A leucine on a glutamate-rich loop is the most distinctive residue of this site, which also takes in neighbouring strands and several aromatic side chains. The target is a plasmid stabilization system protein from Cyanobacteriota, and the binder is an antibody Fv. Nobody has measured binding here: every structure and effect described is a computed prediction.

Target sequence: MEVVWSSGFKRSFRKITKKTPQLKNQIVNVLRLLTDDPFTPSLKSHKLGGNLAGLWSCSVTYDCRIIFNFSEDEELLEMVILLIDIGSHDEVY

Starting design: VH: QVQLVQSGAEVKKPGSSVKVSCKASGGSFSKYSMHWVRQAPGQGLEWIGRILPSKGITNYNQKFKGRATITADKSTSTAYMELSSLRSEDTAVYYCARAREDQKGNFGYWGQGTLVTVSS VL: QIQLTQSPSSLSASVGDRVTITCSASSSVSPIYWYQQKPGKAPKAWIYYTRQLESGVPSRFSGSGSGTDYTLTISSLQPEDFATYYCQQVGNGSITFGGGTKVEIK

Predicted structure:
């Protein structure tokens, strides 16, 4: 499965890795797991409600989450994970 | 509400061609792929191919490449599947199908099916 | 091209039984979709994104799995559940269906 970075995700990734550089390797590892299978148990992927209804969350650390959605590349006929945002629980919820 | 209405049943001789139509209503035709799936009597589902009408992009199951041609007419919101060099094993119900807008890859809309019978 | 192998190809069960259907992929795939089909009818979308129930699907149905191995489970089989079930994937410019699992009354 392909993982695509939104402009918002790119910005948030740059911000969090600058502030907390040691998170970078953990984030990259989670992105690799998402590419393989977003339902890998360690990711704890779950569907969101409320203002984020229809989106998904997975864990990088206890306090760091990635917000994503399923999409399809209609031109390539492939399933895609669209990365929406990354940050602490309070920042992304 | 999206509805897919297919052309009527057909009886064909071996070596001939068939063209099945699928008219869409109730949604944006050109933005979403129209897929074709067949089912021989007592058998499973078999994907034939698809078209993305906005781009004219097609993909085919390798099994049907060279015999299947999928087209679309955006002005009538109609997709077509043509299968050439028909054989008796091409006897099947042919479906058009489309994914739901908010659940990518989930074929929530199906045509009623078109029985194509190939017999001598 | 990814192959999906369903097991069993058919099964006989009684009302109230727990039924498990498997779908095994030739390589890692995600997500998986499930369809229910009754004789003479088009397939119906049933489970999407591996574990999300289509609207109107009873809660006795569940989907699970990851990587190459996926399941559809019916916790307590009902008369209306006798049908054929297909798994499906999207990838590499193609769509693949499993061979189907026919659930029959015992």
């Amino acid at each position: 499965m392909e993982v695509v970075w939104s402009s918002g995700f790119k910005r948030s990734f740059r911000k969090i890795t600058k502030k907390t550089p040691q998170l970078k390797n953990q984030i990259v590892n989670v992105l690799r797991l998402l590419t393989d299978d977003p339902f890998t148990p360690s990711l704890k992927s779950h569907k969101l409600g409320g203002n984020l209804a229809g989106l998904w969350s997975c864990s990088v650390t206890y306090d760091c989450r990635i917000i994503f959605n399923f999409s399809e590349d209609e031109e390539l006929l492939e399933m895609v994970i669209l990365l929406i945002d990354i940050g602490s629980h309070d920042e992304v919820y | 509400q999206v509805q897919l209405v297919q052309s009527g049943a057909e009886v064909k001789k071996p070596g001939s061609s068939v063209k099945v139509s699928c008219k869409a209503s109730g949604g944006s035709f050109s933005k979403y792929s129209m897929h074709w799936v067949r089912q021989a009597p007592g058998q499973g589902l078999e994907w034939i191919g698809r078209i993305l009408p906005s781009k004219g992009i097609t993909n085919y199951n390798q099994k049907f490449k060279g015999r299947a041609t999928i087209t679309a007419d955006k002005s009538t919101s109609t997709a077509y599947m043509e299968l050439s060099s028909l054989r008796s094993e091409d006897t099947a119900v042919y479906y058009c199908a489309r994914a739901r807008e908010d659940q990518k890859g989930n074929f929530g809309y199906w045509g009623q099916g078109t029985l194509v019978t190939v017999s001598s | 091209q990814i192959q999906l192998t369903q097991s069993p190809s058919s099964l006989s069960a009684s009302v109230g039984d727990r039924v498990t259907i498997t779908c095994s992929a030739s390589s890692s795939v995600s997500p998986i979709y499930w369809y229910q089909q009754k004789p003479g009818k088009a397939p119906k979308a049933w489970i999407y994104y591996t574990r999300q129930l289509e609207s109107g699907v009873p809660s006795r149905f569940s989907g699970s799995g990851s990587g190459t191995d996926y399941t559809l489970t019916i916790s307590s089989l009902q008369p209306e559940d006798f049908a054929t079930y297909y798994c499906q994937q999207v990838g590499n410019g193609s769509i693949t269906f499993g061979g189907g699992t026919k659930v029959e009354i015992k």

Numbering runs sequentially along each chain, without an antibody numbering scheme. Binder residues carry the label VH or VL, and unlabelled residues belong to the target.

At the start, the target's L77 lies among VH H35, VH W47, VH R50, VH N59 and VL V90, with its backbone hydrogen-bonded to VL G93. CDR-H2 meets the acidic E74 and E75, while CDR-L2 faces the aromatic F39, W56 and F70. Each mutant is made from the best design so far and compared with it.

VL P31L is predicted to make the antibody bind better. In CDR-L1, the proline rests against M79, whereas leucine reaches M1 and F70. Next door, VL S30 trades its contact and hydrogen bond with D37 for contact with M1, and VL T50 leaves F39. The longer nonpolar side chain probably suits this hydrophobic patch well enough to offset the losses. The replacement is kept.

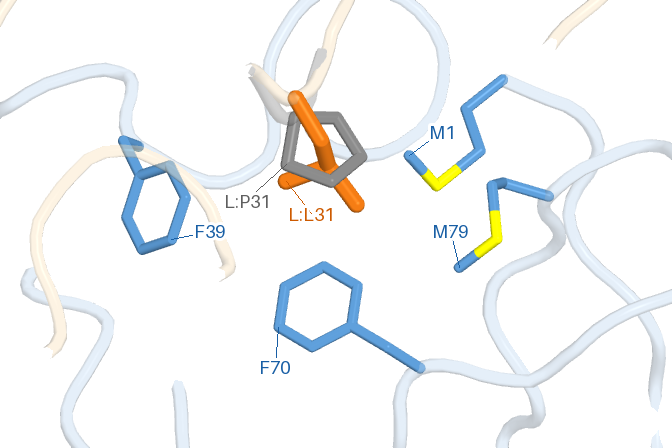
VL P31L beside M1, F39, F70 and M79, with the old side chain gray, the new one orange and target residues blue. These views use one predicted model apiece and draw its polar contacts as dashes; the description keeps to bonds found in a majority of the models.

Once VL G93Y + VL S94W is introduced, the Fv becomes a far weaker binder in the prediction. In CDR-L3, the glycine only grazes L76, L77 and E78, and the tyrosine settles against L76. Tryptophan, like the serine before it, hardly reaches L77. This turn may tolerate bulky rings poorly, although the contacts do not show why. Neither is kept.

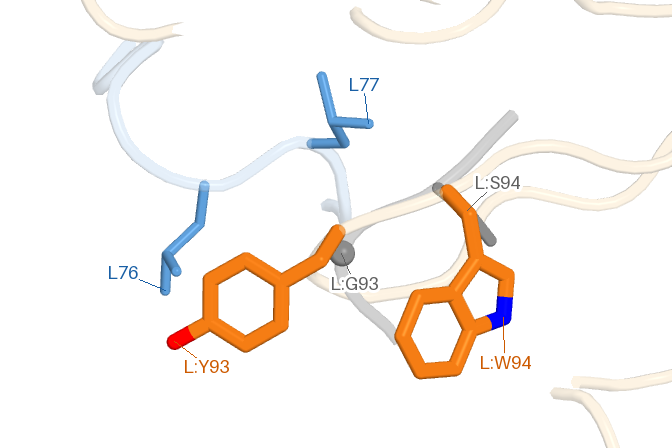
VL G93Y + VL S94W with the target's L76 and L77.

Owing to VH K104P + VL R51N + VL V90A, the modelled complex strengthens. Proline in CDR-H3 covers S71, E72 and M79 just as lysine does. The shorter VL side chains draw back, asparagine from F39 and alanine from L77 and M79, and the backbone of VL N92 loses a hydrogen bond to E78. These contacts do not explain the gain. Proline might stiffen its loop, but its effect is not isolated. All three are carried forward.

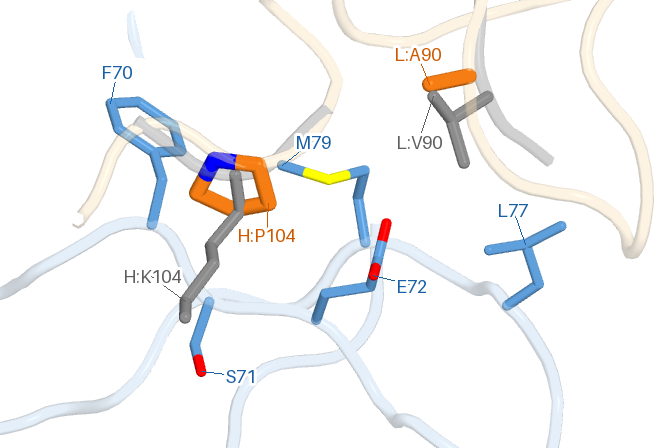
VH K104P + VL V90A with the target's F70, S71, E72, L77 and M79.

When VL L31V + VL N51L + VL N92D is modelled, the complex is destabilized. Valine keeps M1 but exchanges F70 for F39 and M79, and the new leucine closes onto F39. Elsewhere, VH P104 gains F70 and VL Y49 gains W56. The aspartate sits at the edge of E78, so charge repulsion may outweigh the added packing, though any of the three could be responsible. The mutant is set aside.

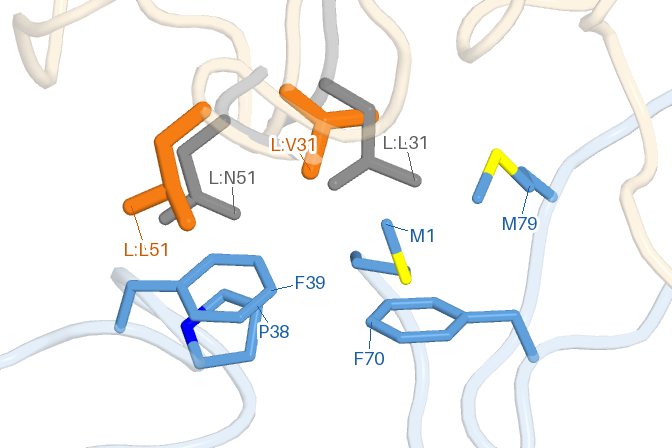
VL L31V + VL N51L with the target's M1, P38, F39, F70 and M79.

The model says VH R50K + VL L31D + VL A90R greatly weakens the interface. Beforehand, VH R50 bonds to the E74 backbone and leans on L77, VL L31 meets M1 and F70, and VL A90 skims M79. The mutant cannot be placed reliably on the target, so its contacts are unknown. Putting charges against nonpolar surface is one plausible cost. None of these is retained.

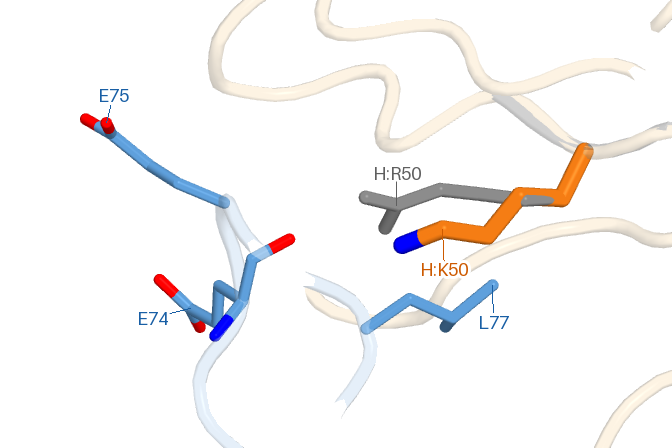
VH R50K, laid onto the earlier design's pose, with the target's E74, E75 and L77.

VH K55Y + VL Q52N is expected to make the antibody bind much worse. The lysine forms a salt bridge with E74, which neutral tyrosine cannot do, and the glutamine lies against W56. With no dependable pose for the mutant, lost charge pairing and shorter reach remain inferences. The pair is dropped.

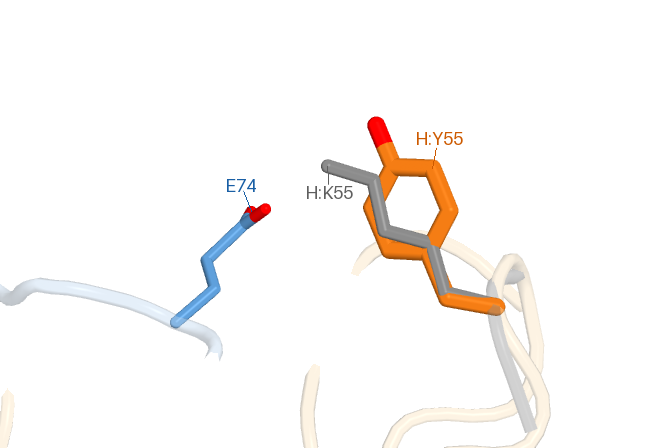
VH K55Y, laid onto the earlier design's pose, with the target's E74.

Once VL Q52N is introduced alone, the Fv becomes a weaker predicted binder. One methylene shorter, this CDR-L2 side chain goes from resting on W56 to merely brushing it and F39. VL S30 also loses its hydrogen bond to the M1 backbone, and new contacts of VH I57 with E74 and VL Y49 with W56 apparently fail to compensate. The decline is smaller than for the preceding pair, suggesting that VH K55Y adds its own cost. Glutamine stays.

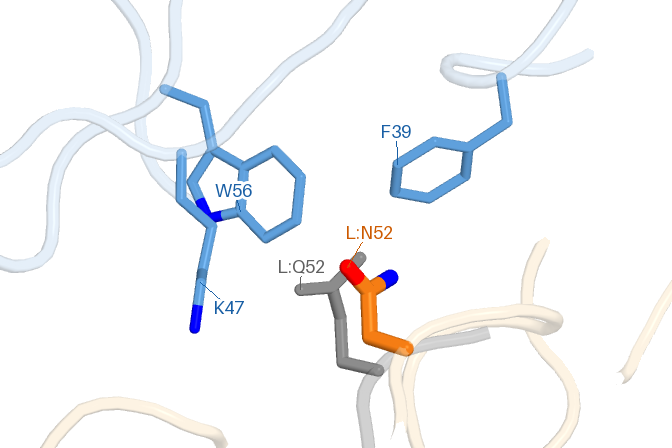
VL Q52N with the target's F39, K47 and W56.

Owing to VH R50Y + VL N51W + VL S94W, the computed complex weakens sharply. Large rings replace the arginine that holds E74 and L77, along with small residues lightly touching F39 and L77. No trustworthy arrangement emerges, so crowding is only a possible explanation. The best design so far is unchanged.

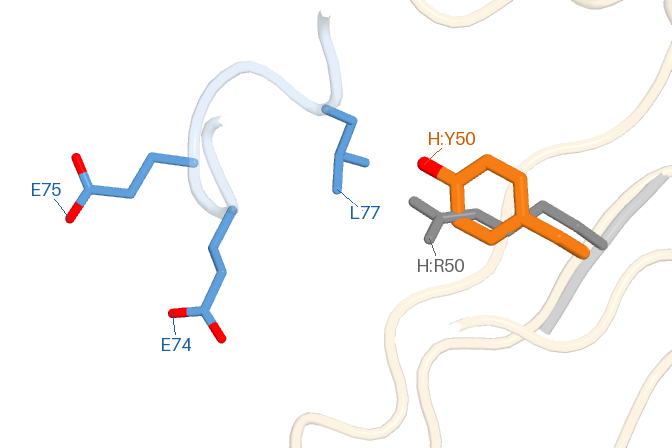
VH R50Y with the target's E74, E75 and L77.

When VH L52N is modelled, the complex is destabilized. The CDR-H2 leucine lies against E74, whereas asparagine hydrogen-bonds to it, and VL Y49 gains contact with W56. A new hydrogen bond need not be a net gain, because both partners give up bonds to water to form it. Nonpolar packing against this glutamate seems to be worth more, and leucine remains.

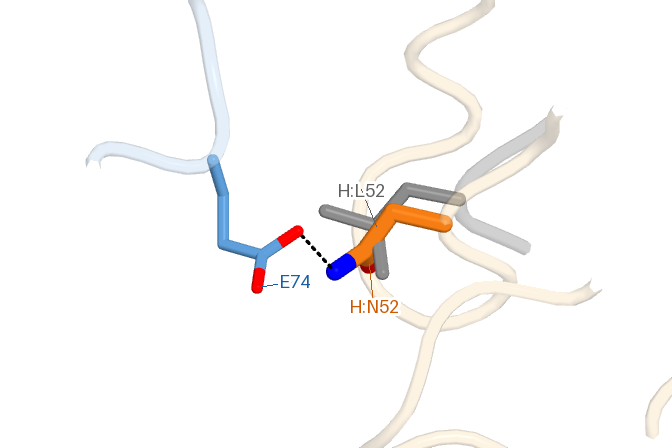
VH L52N with the target's E74.

The model says VH L52M + VL S30E + VL G93P severely weakens the interface. The original residues supply, respectively, packing against E74, a hydrogen bond to the M1 backbone and a main-chain bond with L77. The mutant's position is too uncertain to read contacts from. Chemically, proline lacks an amide hydrogen and restricts the backbone, while glutamate brings negative charge near D37, and either could matter. All three are discarded.

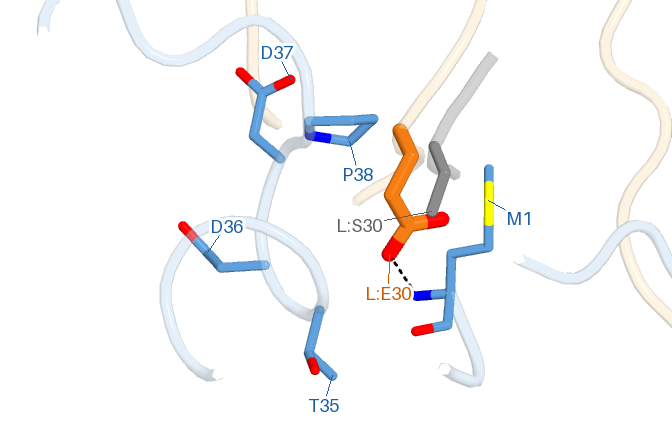
VL S30E with the target's M1, T35, D36, D37 and P38.

VL A90V + VL I95V is predicted to make the antibody bind better. Where alanine scarcely reaches M79, the restored VL V90 presses against both L77 and M79. VL V95 makes a glancing contact with L77, where isoleucine has no steady one, and VL Y49 gains W56. Refilling the space beside L77 is a likely reason, though the replacements are not separated. It also suggests that the earlier VL V90A may have been a passenger in a favorable group. Both valines are carried forward.

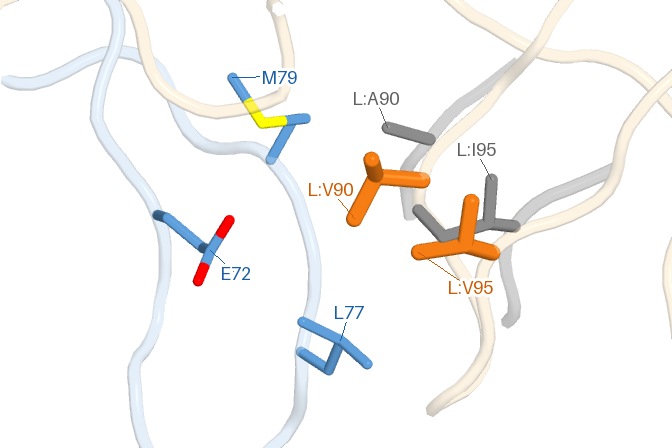
VL A90V + VL I95V with the target's E72, L77 and M79.

Once VL G91F is introduced, the Fv is expected to be a weaker binder. The CDR-L3 glycine sits just within reach of L77 and E78, but the ring finds no stable partner on the target. VL G93 loses its backbone bond with L76, and VL Y49 leaves W56. Meanwhile VH H35 meets L77, VH R50 bonds to the E75 backbone, and VH K55 switches from E74 to E75. The added bulk seems to shift how the target loop is seated. Glycine stays.

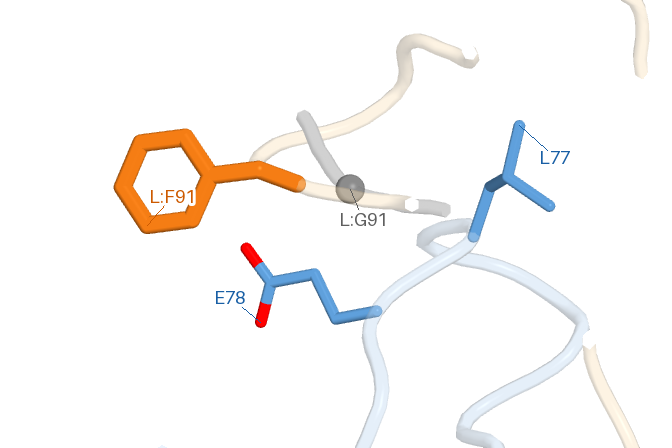
VL G91F with the target's L77 and E78.

With VL Y49V + VL N51V + VL G91F, the predicted complex weakens greatly. The phenylalanine again finds no steady partner, and the same VH contacts shift. In CDR-L2, VL V49 still touches W56 and F70, and VL V51 still touches F39. Since VL G91F alone costs less, the valines appear to add harm that the list of partners does not explain. Perhaps valine covers less aromatic surface than tyrosine. The mutant is dropped.

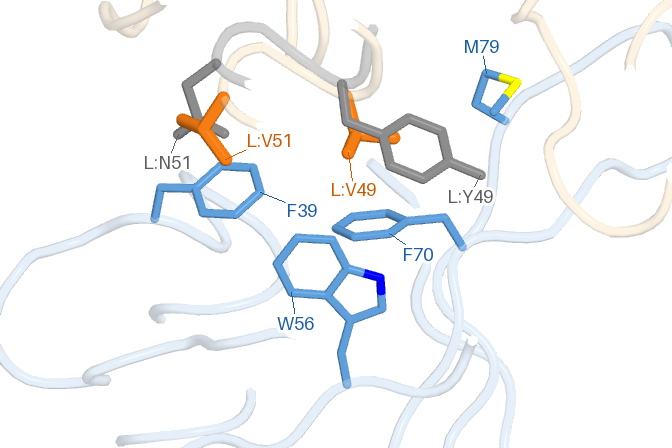
VL Y49V + VL N51V with the target's F39, W56, F70 and M79.

When VH S28T + VL E54Q + VL S94T is modelled, the complex is essentially unaffected. The first two positions have no lasting target contact before or after, and the third stays at the fringe of L77. VH K55 moves its salt bridge from E74 to E75. Conservative changes at the periphery seem tolerated, but the best design so far stands.

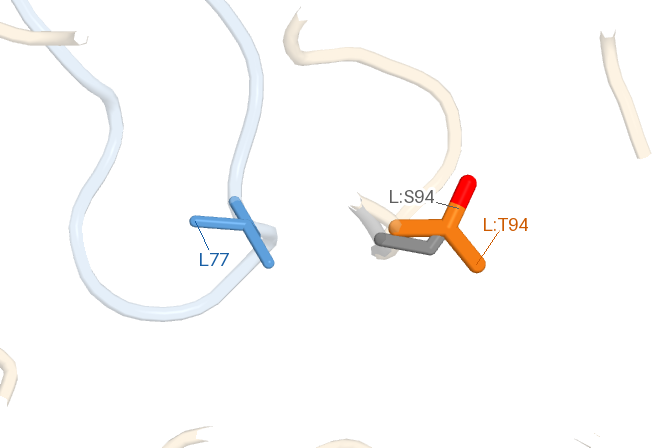
VL S94T with the target's L77.

The model says VH R50L + VH I57M + VH N59F greatly weakens the interface. Together, the original CDR-H2 residues bond to the E74 backbone and lie against E75 and L77. The mutant yields no reliable pose. Its three new side chains are all nonpolar, so it may lose the polar complement this acidic loop needs. None is kept.

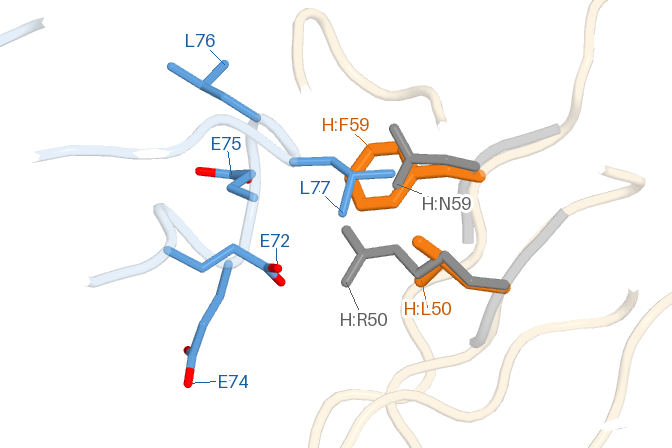
VH R50L + VH N59F, laid onto the earlier design's pose, with the target's E72, E74, E75, L76 and L77.

VH K55Y + VL L31F is computed to make the antibody bind far worse. Tyrosine touches E74 but gives up the salt bridge. Phenylalanine keeps M1 and F70 and spreads onto P38, F39 and M79. However, VL S30 loses its bond to M1, VL V90 leaves M79, and VL G93 loses its backbone bond with L77. The larger ring may gain its contacts at its neighbours' expense. The pair is rejected.

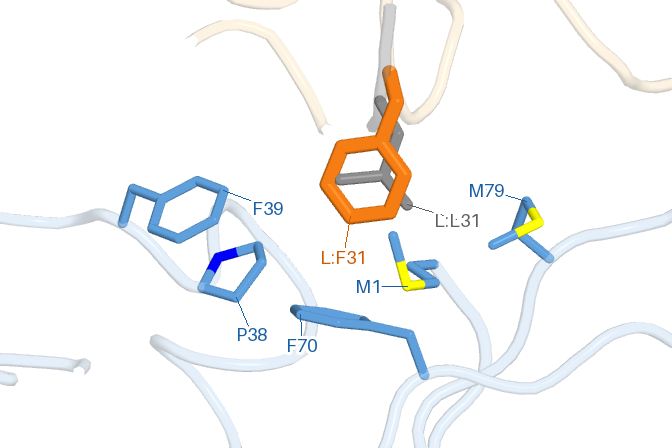
VL L31F with the target's M1, P38, F39, F70 and M79.

Once VH R50Y + VL G93A is introduced, the Fv becomes a much weaker predicted binder. Tyrosine preserves the arginine's contacts with the E74 backbone and L77, without the charge. Alanine rests on L76 and keeps that backbone bond, while the bond with L77 passes to VL G91. VH W47 and VH N59 both lose L77, and VL V90 loses M79, suggesting a looser fit around the loop. Neither replacement is kept.

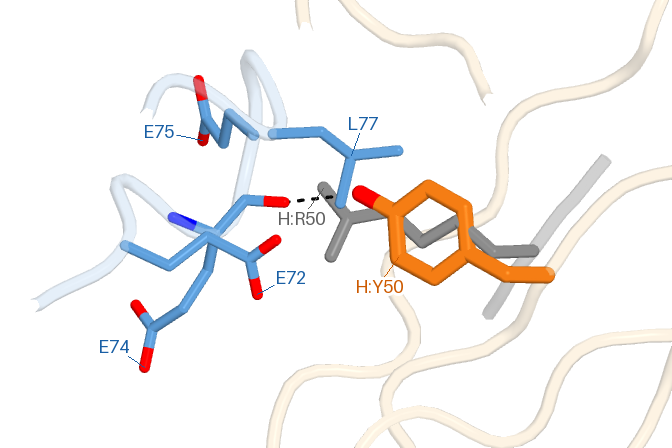
VH R50Y with the target's E72, E74, E75 and L77.

The best design overall is the one reached with VL A90V + VL I95V. It differs from the start by VH K104P + VL P31L + VL R51N + VL I95V, and is predicted to bind far better, with a confidently modelled interface.

Final design: VH: QVQLVQSGAEVKKPGSSVKVSCKASGGSFSKYSMHWVRQAPGQGLEWIGRILPSKGITNYNQKFKGRATITADKSTSTAYMELSSLRSEDTAVYYCARAREDQPGNFGYWGQGTLVTVSS VL: QIQLTQSPSSLSASVGDRVTITCSASSSVSLIYWYQQKPGKAPKAWIYYTNQLESGVPSRFSGSGSGTDYTLTISSLQPEDFATYYCQQVGNGSVTFGGGTKVEIK

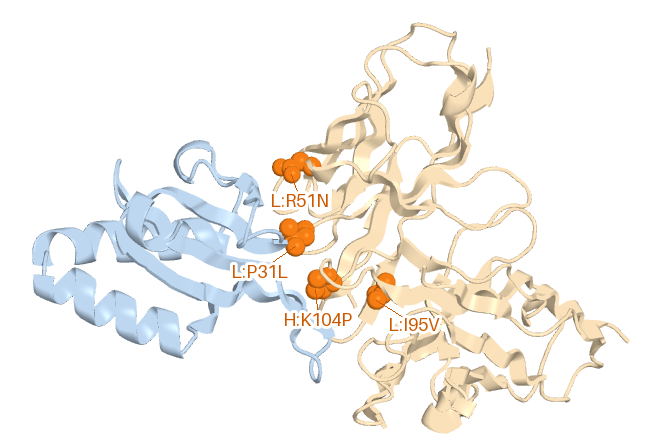
The whole final complex, with the target pale blue, the binder pale orange and side chains that differ from the start as orange spheres.

The predictions favor a binder that encloses L77 with VH W47, VH R50, VH N59 and VL V90, while VL G93 pairs with the backbone of L76 and L77. Along the acidic loop, they favor positive side chains at VH R50 and VH K55, with nonpolar packing from VH L52. Across the adjoining surface, they favor a medium-sized hydrophobic residue at VL L31 for M1 and F70, an aromatic one at VL Y49 for W56 and F70, and the reach of VL Q52 toward W56. VH P104, VL N51 and VL V95 fit this interface, although their support, like that for most positions, comes from combined replacements.

The changes to avoid, on these predictions, are bulky rings at VL G91, VL G93 or VL S94, charges against the hydrophobic patch, loss of positive charge opposite E74 and E75, and shorter or more polar side chains that give up packing on W56 or E74.